Engineer: The target is an LpdD-like chaperone-like domain-containing protein from Methanosarcinaceae, possibly just one domain of it, and the binder is a nanobody.

The target sequence is MFKTTRKVGRIEIILEAKKLGEDYLLTLTGGKEHVGAVAVGTLDKKSGRASSSVLTLPGHREEQLALDSARRISGATGKTSVVVAGIHVDNIIPEEIKEIISAAEEMVGSFIASCEKSEVTARRSE

The starting nanobody is QVQLQESGGGLVQAGGSLRLSCTTSGLTAAYPRLSWFRQAPGEEREFVGAINWGDGLTDYADSVKGRFTISRDNAKNTFYLQMNSLKTEDTAVYYCAAREIRPDSPSPVKYYWGQGTQVTVSS

Predicted starting complex, target first:
Amino acid sequence: MFKTTRKVGRIEIILEAKKLGEDYLLTLTGGKEHVGAVAVGTLDKKSGRASSSVLTLPGHREEQLALDSARRISGATGKTSVVVAGIHVDNIIPEEIKEIISAAEEMVGSFIASCEKSEVTARRSE
Amino acid sequence: QVQLQESGGGLVQAGGSLRLSCTTSGLTAAYPRLSWFRQAPGEEREFVGAINWGDGLTDYADSVKGRFTISRDNAKNTFYLQMNSLKTEDTAVYYCAAREIRPDSPSPVKYYWGQGTQVTVSS
Repeated sequence: MFKTTRKVGRIEIILEAKKLGEDYLLTLTGGKEHVGAVAVGTLDKKSGRASSSVLTLPGHREEQLALDSARRISGATGKTSVVVAGIHVDNIIPEEIKEIISAAEEMVGSFIASCEKSEVTARRSE
Repeated sequence: QVQLQESGGGLVQAGGSLRLSCTTSGLTAAYPRLSWFRQAPGEEREFVGAINWGDGLTDYADSVKGRFTISRDNAKNTFYLQMNSLKTEDTAVYYCAAREIRPDSPSPVKYYWGQGTQVTVSS
């Protein structure tokens, strides 16, 4: 289980991840938590290209964030990923949206870095 | 099989910059991700950052974000680690690595390593 939190202005963004067999299930939430978008990422091992698809409820920002996060995670890890995004802030302004997206992208990067470190550590122990 | 060779290490003053190179051969779709790691004496090998071969997206460890940048030169089969605002804590042997993914085994991840290049940051 991986969990990280970032304070972004007046809310906290939370990224949680668990393994589902070899695959990853992640939630990316903040403010009034809900399910805004669900994305699935994969890596085509023959071509080396990652792709993702997304199912959305209202909220374009969550759709793109979920889509990009799942594609990025699967591209980096080689594993199937599911990202559930649900971030809602009353009376949000464009500057806050940009800050939240930037923070979420950094948190996804931190998760990916933790996966890579763990893979290297496990292999060194024979 | 992929082969990697680091170069560009050396001695630099704190606050300075250095660019490491990783020259590759045998890079195929089986190696979708190239990474930089570092190891200081008496410590575990630490992830620094990585770049995806296919789309060029990069990821960085928190300790180096904003100071280090990974890029690639397709024509030269070379990946770079540009290190700016260096600190004495960045002193380590730096390794590039290729992460192999095999389609016919459940989750068989293997790393291939270069020989390493020493970076020393003096105060």

Numbering runs sequentially along each chain, not by an antibody scheme. What is the site like?

Analyst: It spans two helical stretches of the target, one including Arg72, Ala76 and Thr77, the other Glu116, Glu119 and Val120, plus a loop bearing Lys45. All structures and binding outcomes here are computed, with no experiment behind them.

Engineer: The opening round changes the binder's aspartate 55 to tyrosine and arginine 99 to methionine. What happens?

Analyst: The pair is predicted to weaken binding, and neither mutation is kept. Asp55 in CDR2 forms a salt bridge with target Arg71. Arg99 in CDR3 forms one with target Glu119 and hydrogen-bonds to the backbone of Ala76 and Thr77. The variant cannot be placed reliably, plausibly because neutral replacements give up those charge pairs.

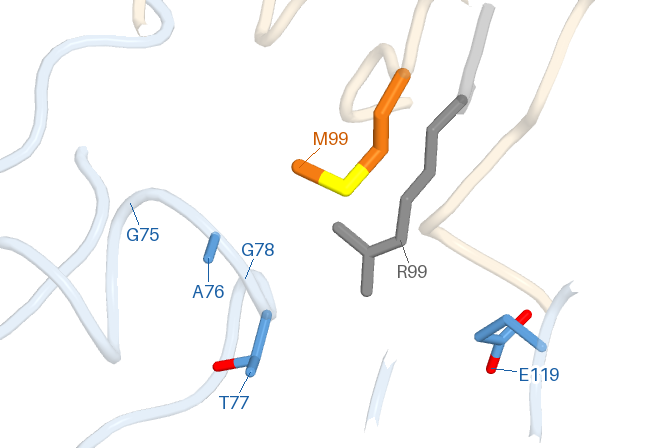
Arginine 99 to methionine near target Ala76, Thr77 and Glu119, with the old side chain gray, the new one orange and target residues blue. Here and below, any dashes link polar atoms that lie close in one sampled model; some don't hold up in repeat predictions, and the text doesn't count them.

Engineer: What about alanine 29 to proline with isoleucine 101 to valine?

Analyst: This is a better predicted binder and becomes the best design so far. In CDR1, Ala29 rests against target Ser47, while proline reaches Lys46 too and may stiffen the loop. In CDR3, the smaller valine meets target Gly78 in place of Lys45. The gain comes despite binder Asp62 losing its hydrogen bond to target Ser110.

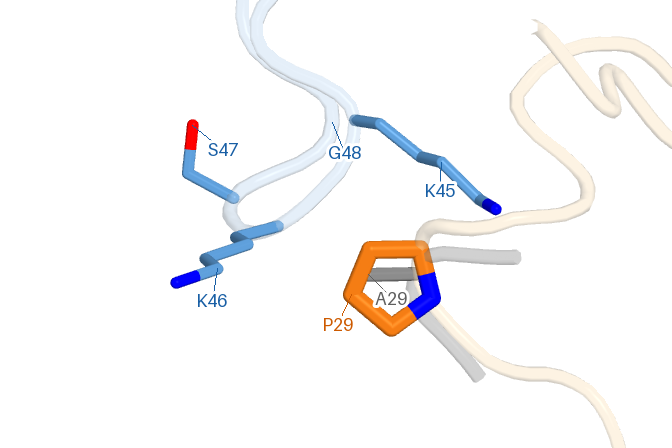
Alanine 29 to proline beside target Lys45, Lys46, Ser47 and Gly48.

Engineer: And alanine 30 to tryptophan with arginine 99 to histidine?

Analyst: Predicted binding diminishes sharply, so both are dropped. Ala30 in CDR1 only grazes target Lys45, and tryptophan adds considerable bulk there. Histidine is shorter than arginine and mostly neutral, so it probably cannot bridge target Thr77 and Glu119. With no dependable model of the complex, either could be responsible.

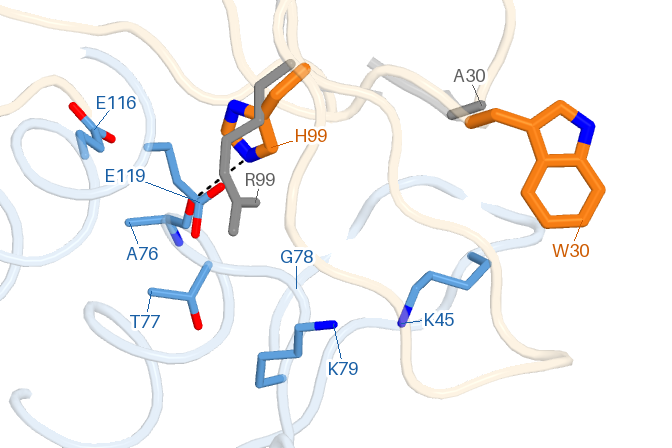
Arginine 99 to histidine and alanine 30 to tryptophan, with target Lys45, Thr77 and Glu119.

Engineer: How do proline 29 to glycine and asparagine 52 to leucine fare?

Analyst: They are predicted to destabilize the complex severely and are set aside. Glycine removes the ring that lies against target Lys46 and Ser47. Asn52 in CDR2 sits against target Ala76, where leucine may be too bulky. These are inferences, since the variant's placement is uncertain.

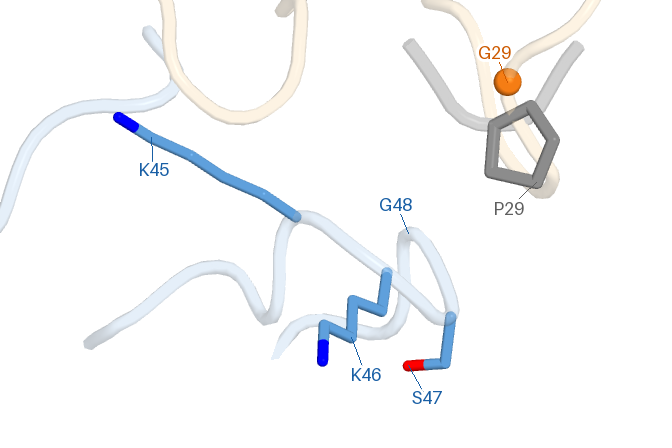
Proline 29 to glycine beside target Lys46 and Ser47.

Engineer: Suppose we change valine 101 to isoleucine and proline 108 to serine.

Analyst: Predicted binding is essentially unchanged, and the best design so far stays. Isoleucine trades target Gly78 for Lys45 again, while serine gives up the CDR3 proline's contact with target Glu22. Unless the effects cancel, position 101 accepts either branched hydrophobic residue and that proline contact matters little.

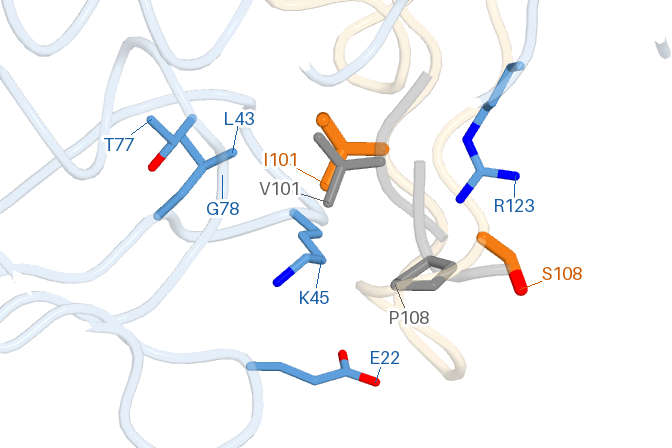
Valine 101 to isoleucine and proline 108 to serine, with target Glu22, Lys45 and Gly78.

Engineer: What comes of asparagine 52 to aspartate with serine 107 to threonine?

Analyst: A much poorer predicted binder, which is not carried forward. Aspartate keeps asparagine's shape but puts a charge against the methyl group of target Ala76, which may be costly. Ser107 in CDR3 has no consistent target contact to lose. The variant has no trustworthy binding mode to test that reading against.

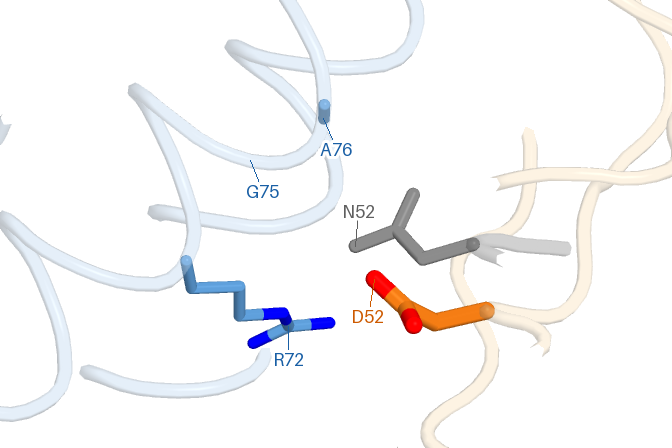
Asparagine 52 to aspartate near target Arg72, Gly75 and Ala76.

Engineer: And serine 35 to isoleucine with aspartate 59 to tyrosine?

Analyst: Together they are predicted to weaken binding greatly, and both are discarded. Ser35 in CDR1 hydrogen-bonds to target Glu116, and Asp59 in CDR2 forms a salt bridge with target Arg72. No clear arrangement emerges for the variant. The lost charge pair or the added bulk could explain it.

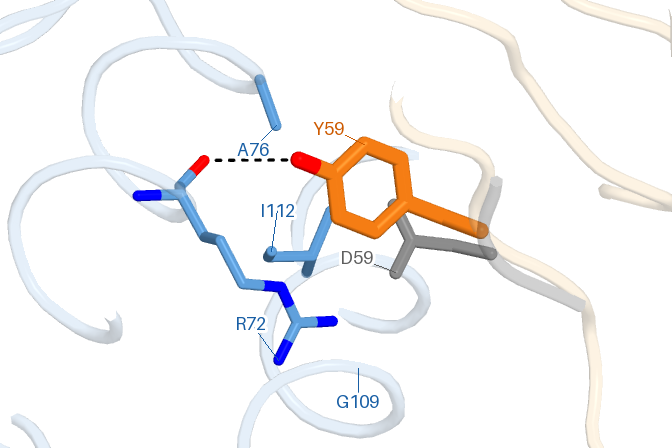
Aspartate 59 to tyrosine near target Arg72, Gly109 and Ile112.

Engineer: This round combines asparagine 52 to threonine, proline 103 to glycine and proline 108 to serine. What is the result?

Analyst: The combination is predicted to boost binding substantially, making it the best design so far. Threonine keeps the contact with target Ala76, and its compact, neutral branch may fit well. Pro103 in CDR3 leans on target Lys45, whereas Gly103 makes a backbone hydrogen bond to it, perhaps thanks to glycine's flexibility. Ser108 again gives up target Glu22. Since it also appears in a round with no net change, I suspect positions 52 and 103, though neither is isolated.

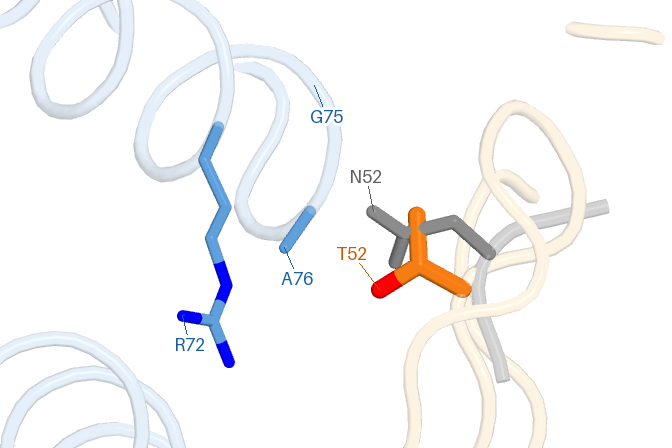
Asparagine 52 to threonine near target Arg72, Gly75 and Ala76.

Engineer: What about arginine 33 to leucine with proline 106 to valine?

Analyst: The complex is predicted to be far less stable, so neither stays. Arg33 in CDR1 lies against target Ala76 and forms a salt bridge with Glu116. Leucine offers hydrophobic surface but no charge. Valine replaces a CDR3 proline that touches target Glu22 and may shape the loop. The variant's position is unresolved.

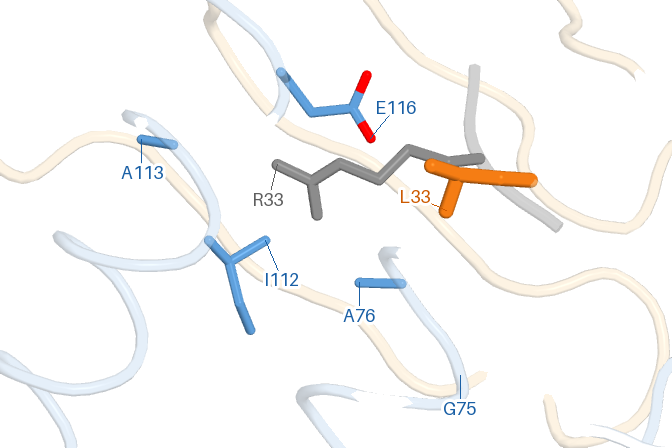
Arginine 33 to leucine near target Ala76, Ile112 and Glu116.

Engineer: How about arginine 33 to lysine with glycine 103 to aspartate?

Analyst: This too is predicted to diminish binding heavily and is dropped. Lysine keeps the charge but lacks arginine's broad hydrogen-bonding group for target Glu116. Aspartate might pair with target Lys45, yet it could also restrict the backbone that bonds to that residue. The modelled complex is too uncertain to distinguish these effects.

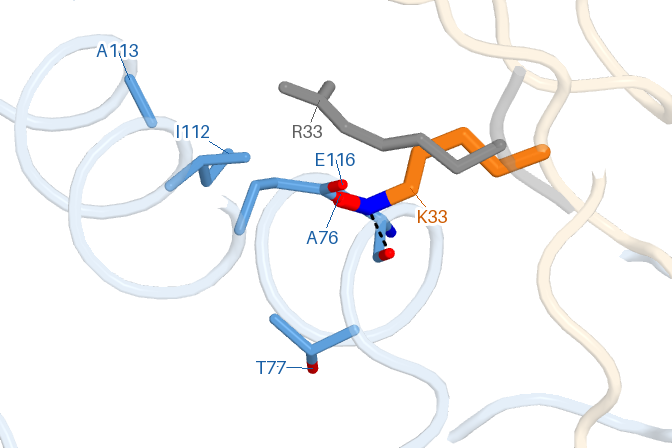
Arginine 33 to lysine near target Ala76, Thr77 and Glu116.

Engineer: And arginine 33 to glycine with arginine 99 to asparagine?

Analyst: The result is a far poorer predicted binder, also discarded. The salt bridges to target Glu116 and Glu119 both depend on these arginines, and no reliable fit is found without them. Removing Arg99 should ease repulsion from nearby target Lys79, but any relief appears outweighed.

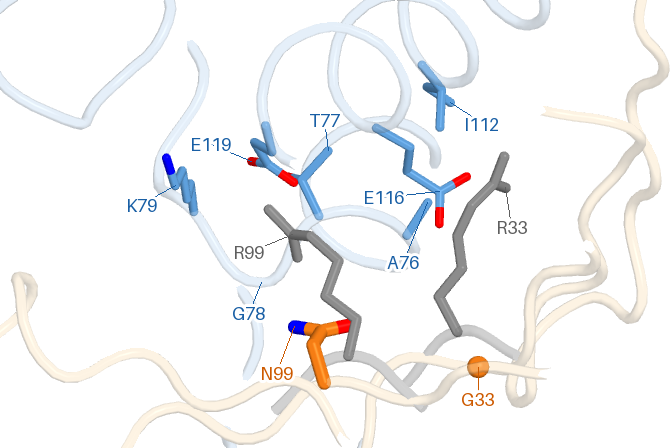
Arginine 99 to asparagine and arginine 33 to glycine, overlaid on the earlier design's pose, with target Lys79, Glu116 and Glu119.

Engineer: What happens with proline 32 to valine, arginine 33 to lysine and valine 101 to threonine?

Analyst: Predicted binding weakens markedly, and none is retained. Pro32 in CDR1 makes a hydrophobic contact with target Leu43. Val101 now nestles against target Lys45 and Gly78, where threonine introduces a polar hydroxyl. The variant has no well-defined placement. Lys33 recurring in a large loss casts suspicion on it, without proving it the cause.

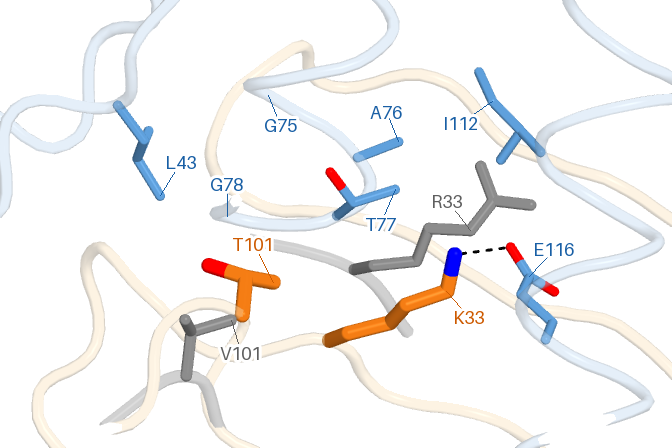
Valine 101 to threonine and arginine 33 to lysine, with target Leu43, Gly78 and Glu116.

Engineer: And arginine 33 to leucine with tyrosine 111 to arginine?

Analyst: They are predicted to destabilize the complex greatly, so the best design so far stands. Tyr111 in CDR3 hydrogen-bonds to target Glu119 and lays its ring against Glu119 and Val120. Arginine could pair with the glutamate but would probably cover the valine less well. Leu33 again forfeits the bridge to target Glu116, and the variant cannot be positioned with confidence.

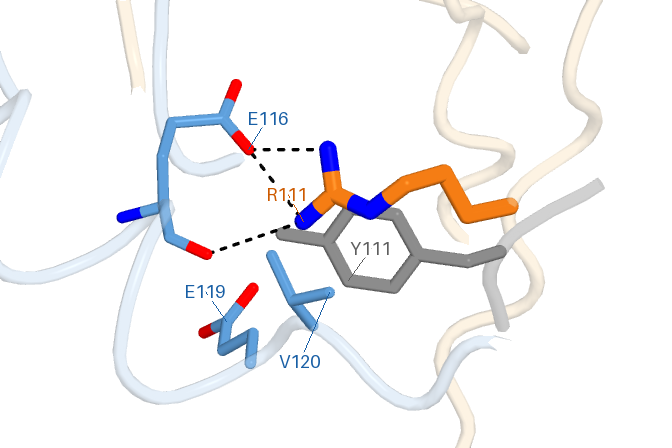
Tyrosine 111 to arginine near target Glu116, Glu119 and Val120.

Engineer: What do serine 35 to proline and tryptophan 53 to arginine do?

Analyst: They are predicted to strengthen binding, and this becomes the best design so far. Proline loses serine's hydrogen bond and only brushes target Glu116, while the binder's framework Phe37 gains contact with that residue. The hydrogen bond therefore seems dispensable, and proline may fit where the larger isoleucine does not. Position 53 in CDR2 has no consistent target contact before or after, so the contacts explain the gain only partly.

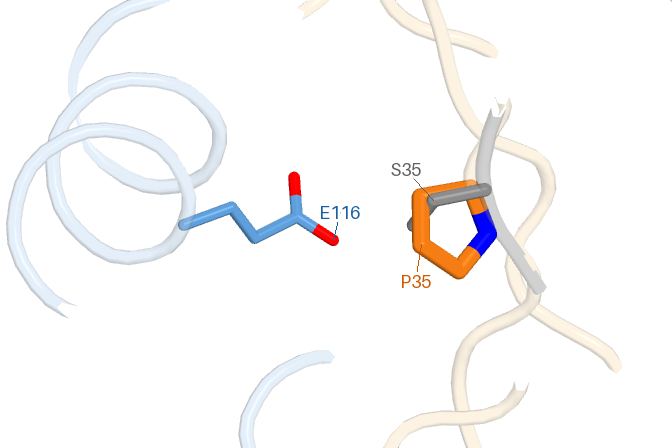
Serine 35 to proline beside target Glu116.

Engineer: How about proline 32 to aspartate with threonine 52 to serine?

Analyst: Predicted binding falls steeply, and neither is kept. Asp32 still meets target Leu43, but now sets a charge against a hydrophobic side chain. Serine, lacking threonine's methyl, leaves target Ala76 and merely skims Gly75. Binder Pro29 loses target Lys46 and Ser47, and binder Phe37 loses Glu116. New contacts apparently fail to compensate: binder Arg53 and Asp62 hydrogen-bond to the target's Ser47 backbone and Ser110, respectively, and binder Asp59 touches target Ile112.

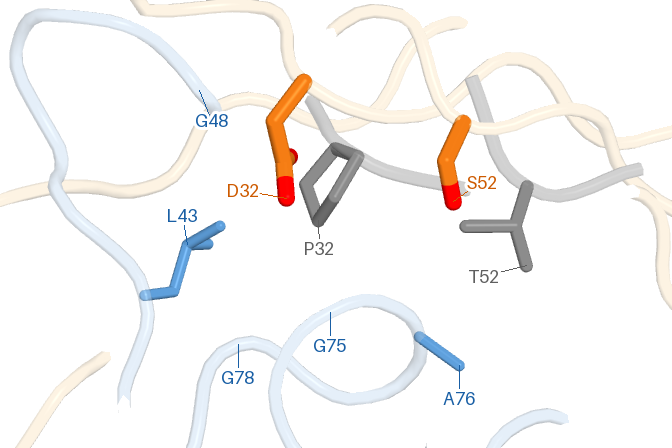
Proline 32 to aspartate and threonine 52 to serine, with target Leu43, Gly75 and Ala76.

Engineer: And glycine 54 to serine with serine 105 to glycine?

Analyst: Predicted binding stays about level, so they are not adopted. Neither original residue steadily touches the target. Ser54 in CDR2 comes lightly against target Gly48, Ala50 and Gly75, and Gly105 in CDR3 against Glu22. Binder Gly103 loses its hydrogen bond to target Lys45, so that bond is either offset or modest in value.

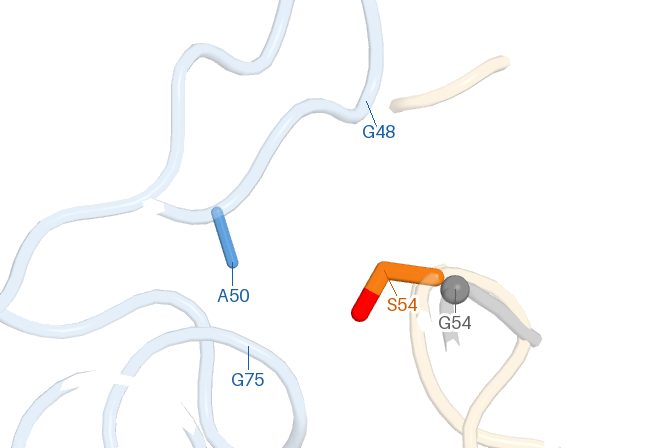
Glycine 54 to serine near target Gly48, Ala50 and Gly75.

Engineer: Which design is best overall?

Analyst: The one carrying Pro29, Pro35, Thr52, Arg53, Val101, Gly103 and Ser108. It is a far better predicted binder than the start, with a confidently modelled interface.

Its sequence is QVQLQESGGGLVQAGGSLRLSCTTSGLTPAYPRLPWFRQAPGEEREFVGAITRGDGLTDYADSVKGRFTISRDNAKNTFYLQMNSLKTEDTAVYYCAAREVRGDSPSSVKYYWGQGTQVTVSS

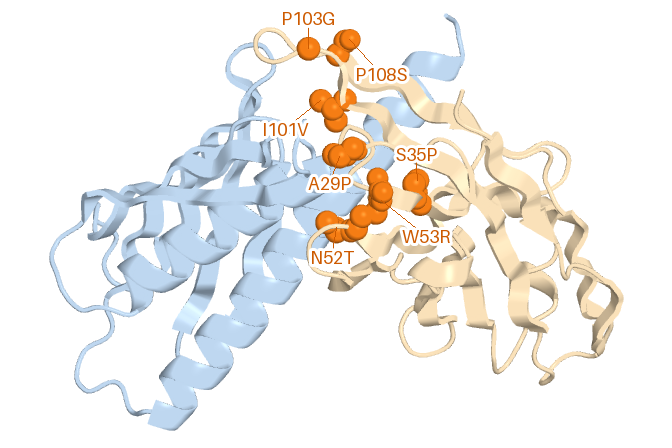
The whole final complex, with the target pale blue, the binder pale orange and side chains that differ from the start as orange spheres.

Engineer: So what does this target want from a binder?

Analyst: The predictions favor complementary charges around hydrophobic contacts. Binder Arg33 and Arg99 pair with target Glu116 and Glu119, while binder Asp59 and Asp104 pair with target Arg72 and Lys45. The binder's aromatic Phe37, Phe47, Tyr111 and Trp113 cover the target helix from Ala113 to Val120.

Elsewhere they favor compact binder residues: prolines at 29 and 32 against target Lys46, Ser47 and Leu43, threonine at 52 against target Ala76, valine or isoleucine at 101, and glycine at 103 beside target Lys45. They disfavor replacing Arg33 or Arg99, swapping Arg33 even for lysine, adding bulk at 52 or 59, and placing acidic groups against target Leu43 or Ala76. Because the mutations always come in combinations, each individual preference remains an inference.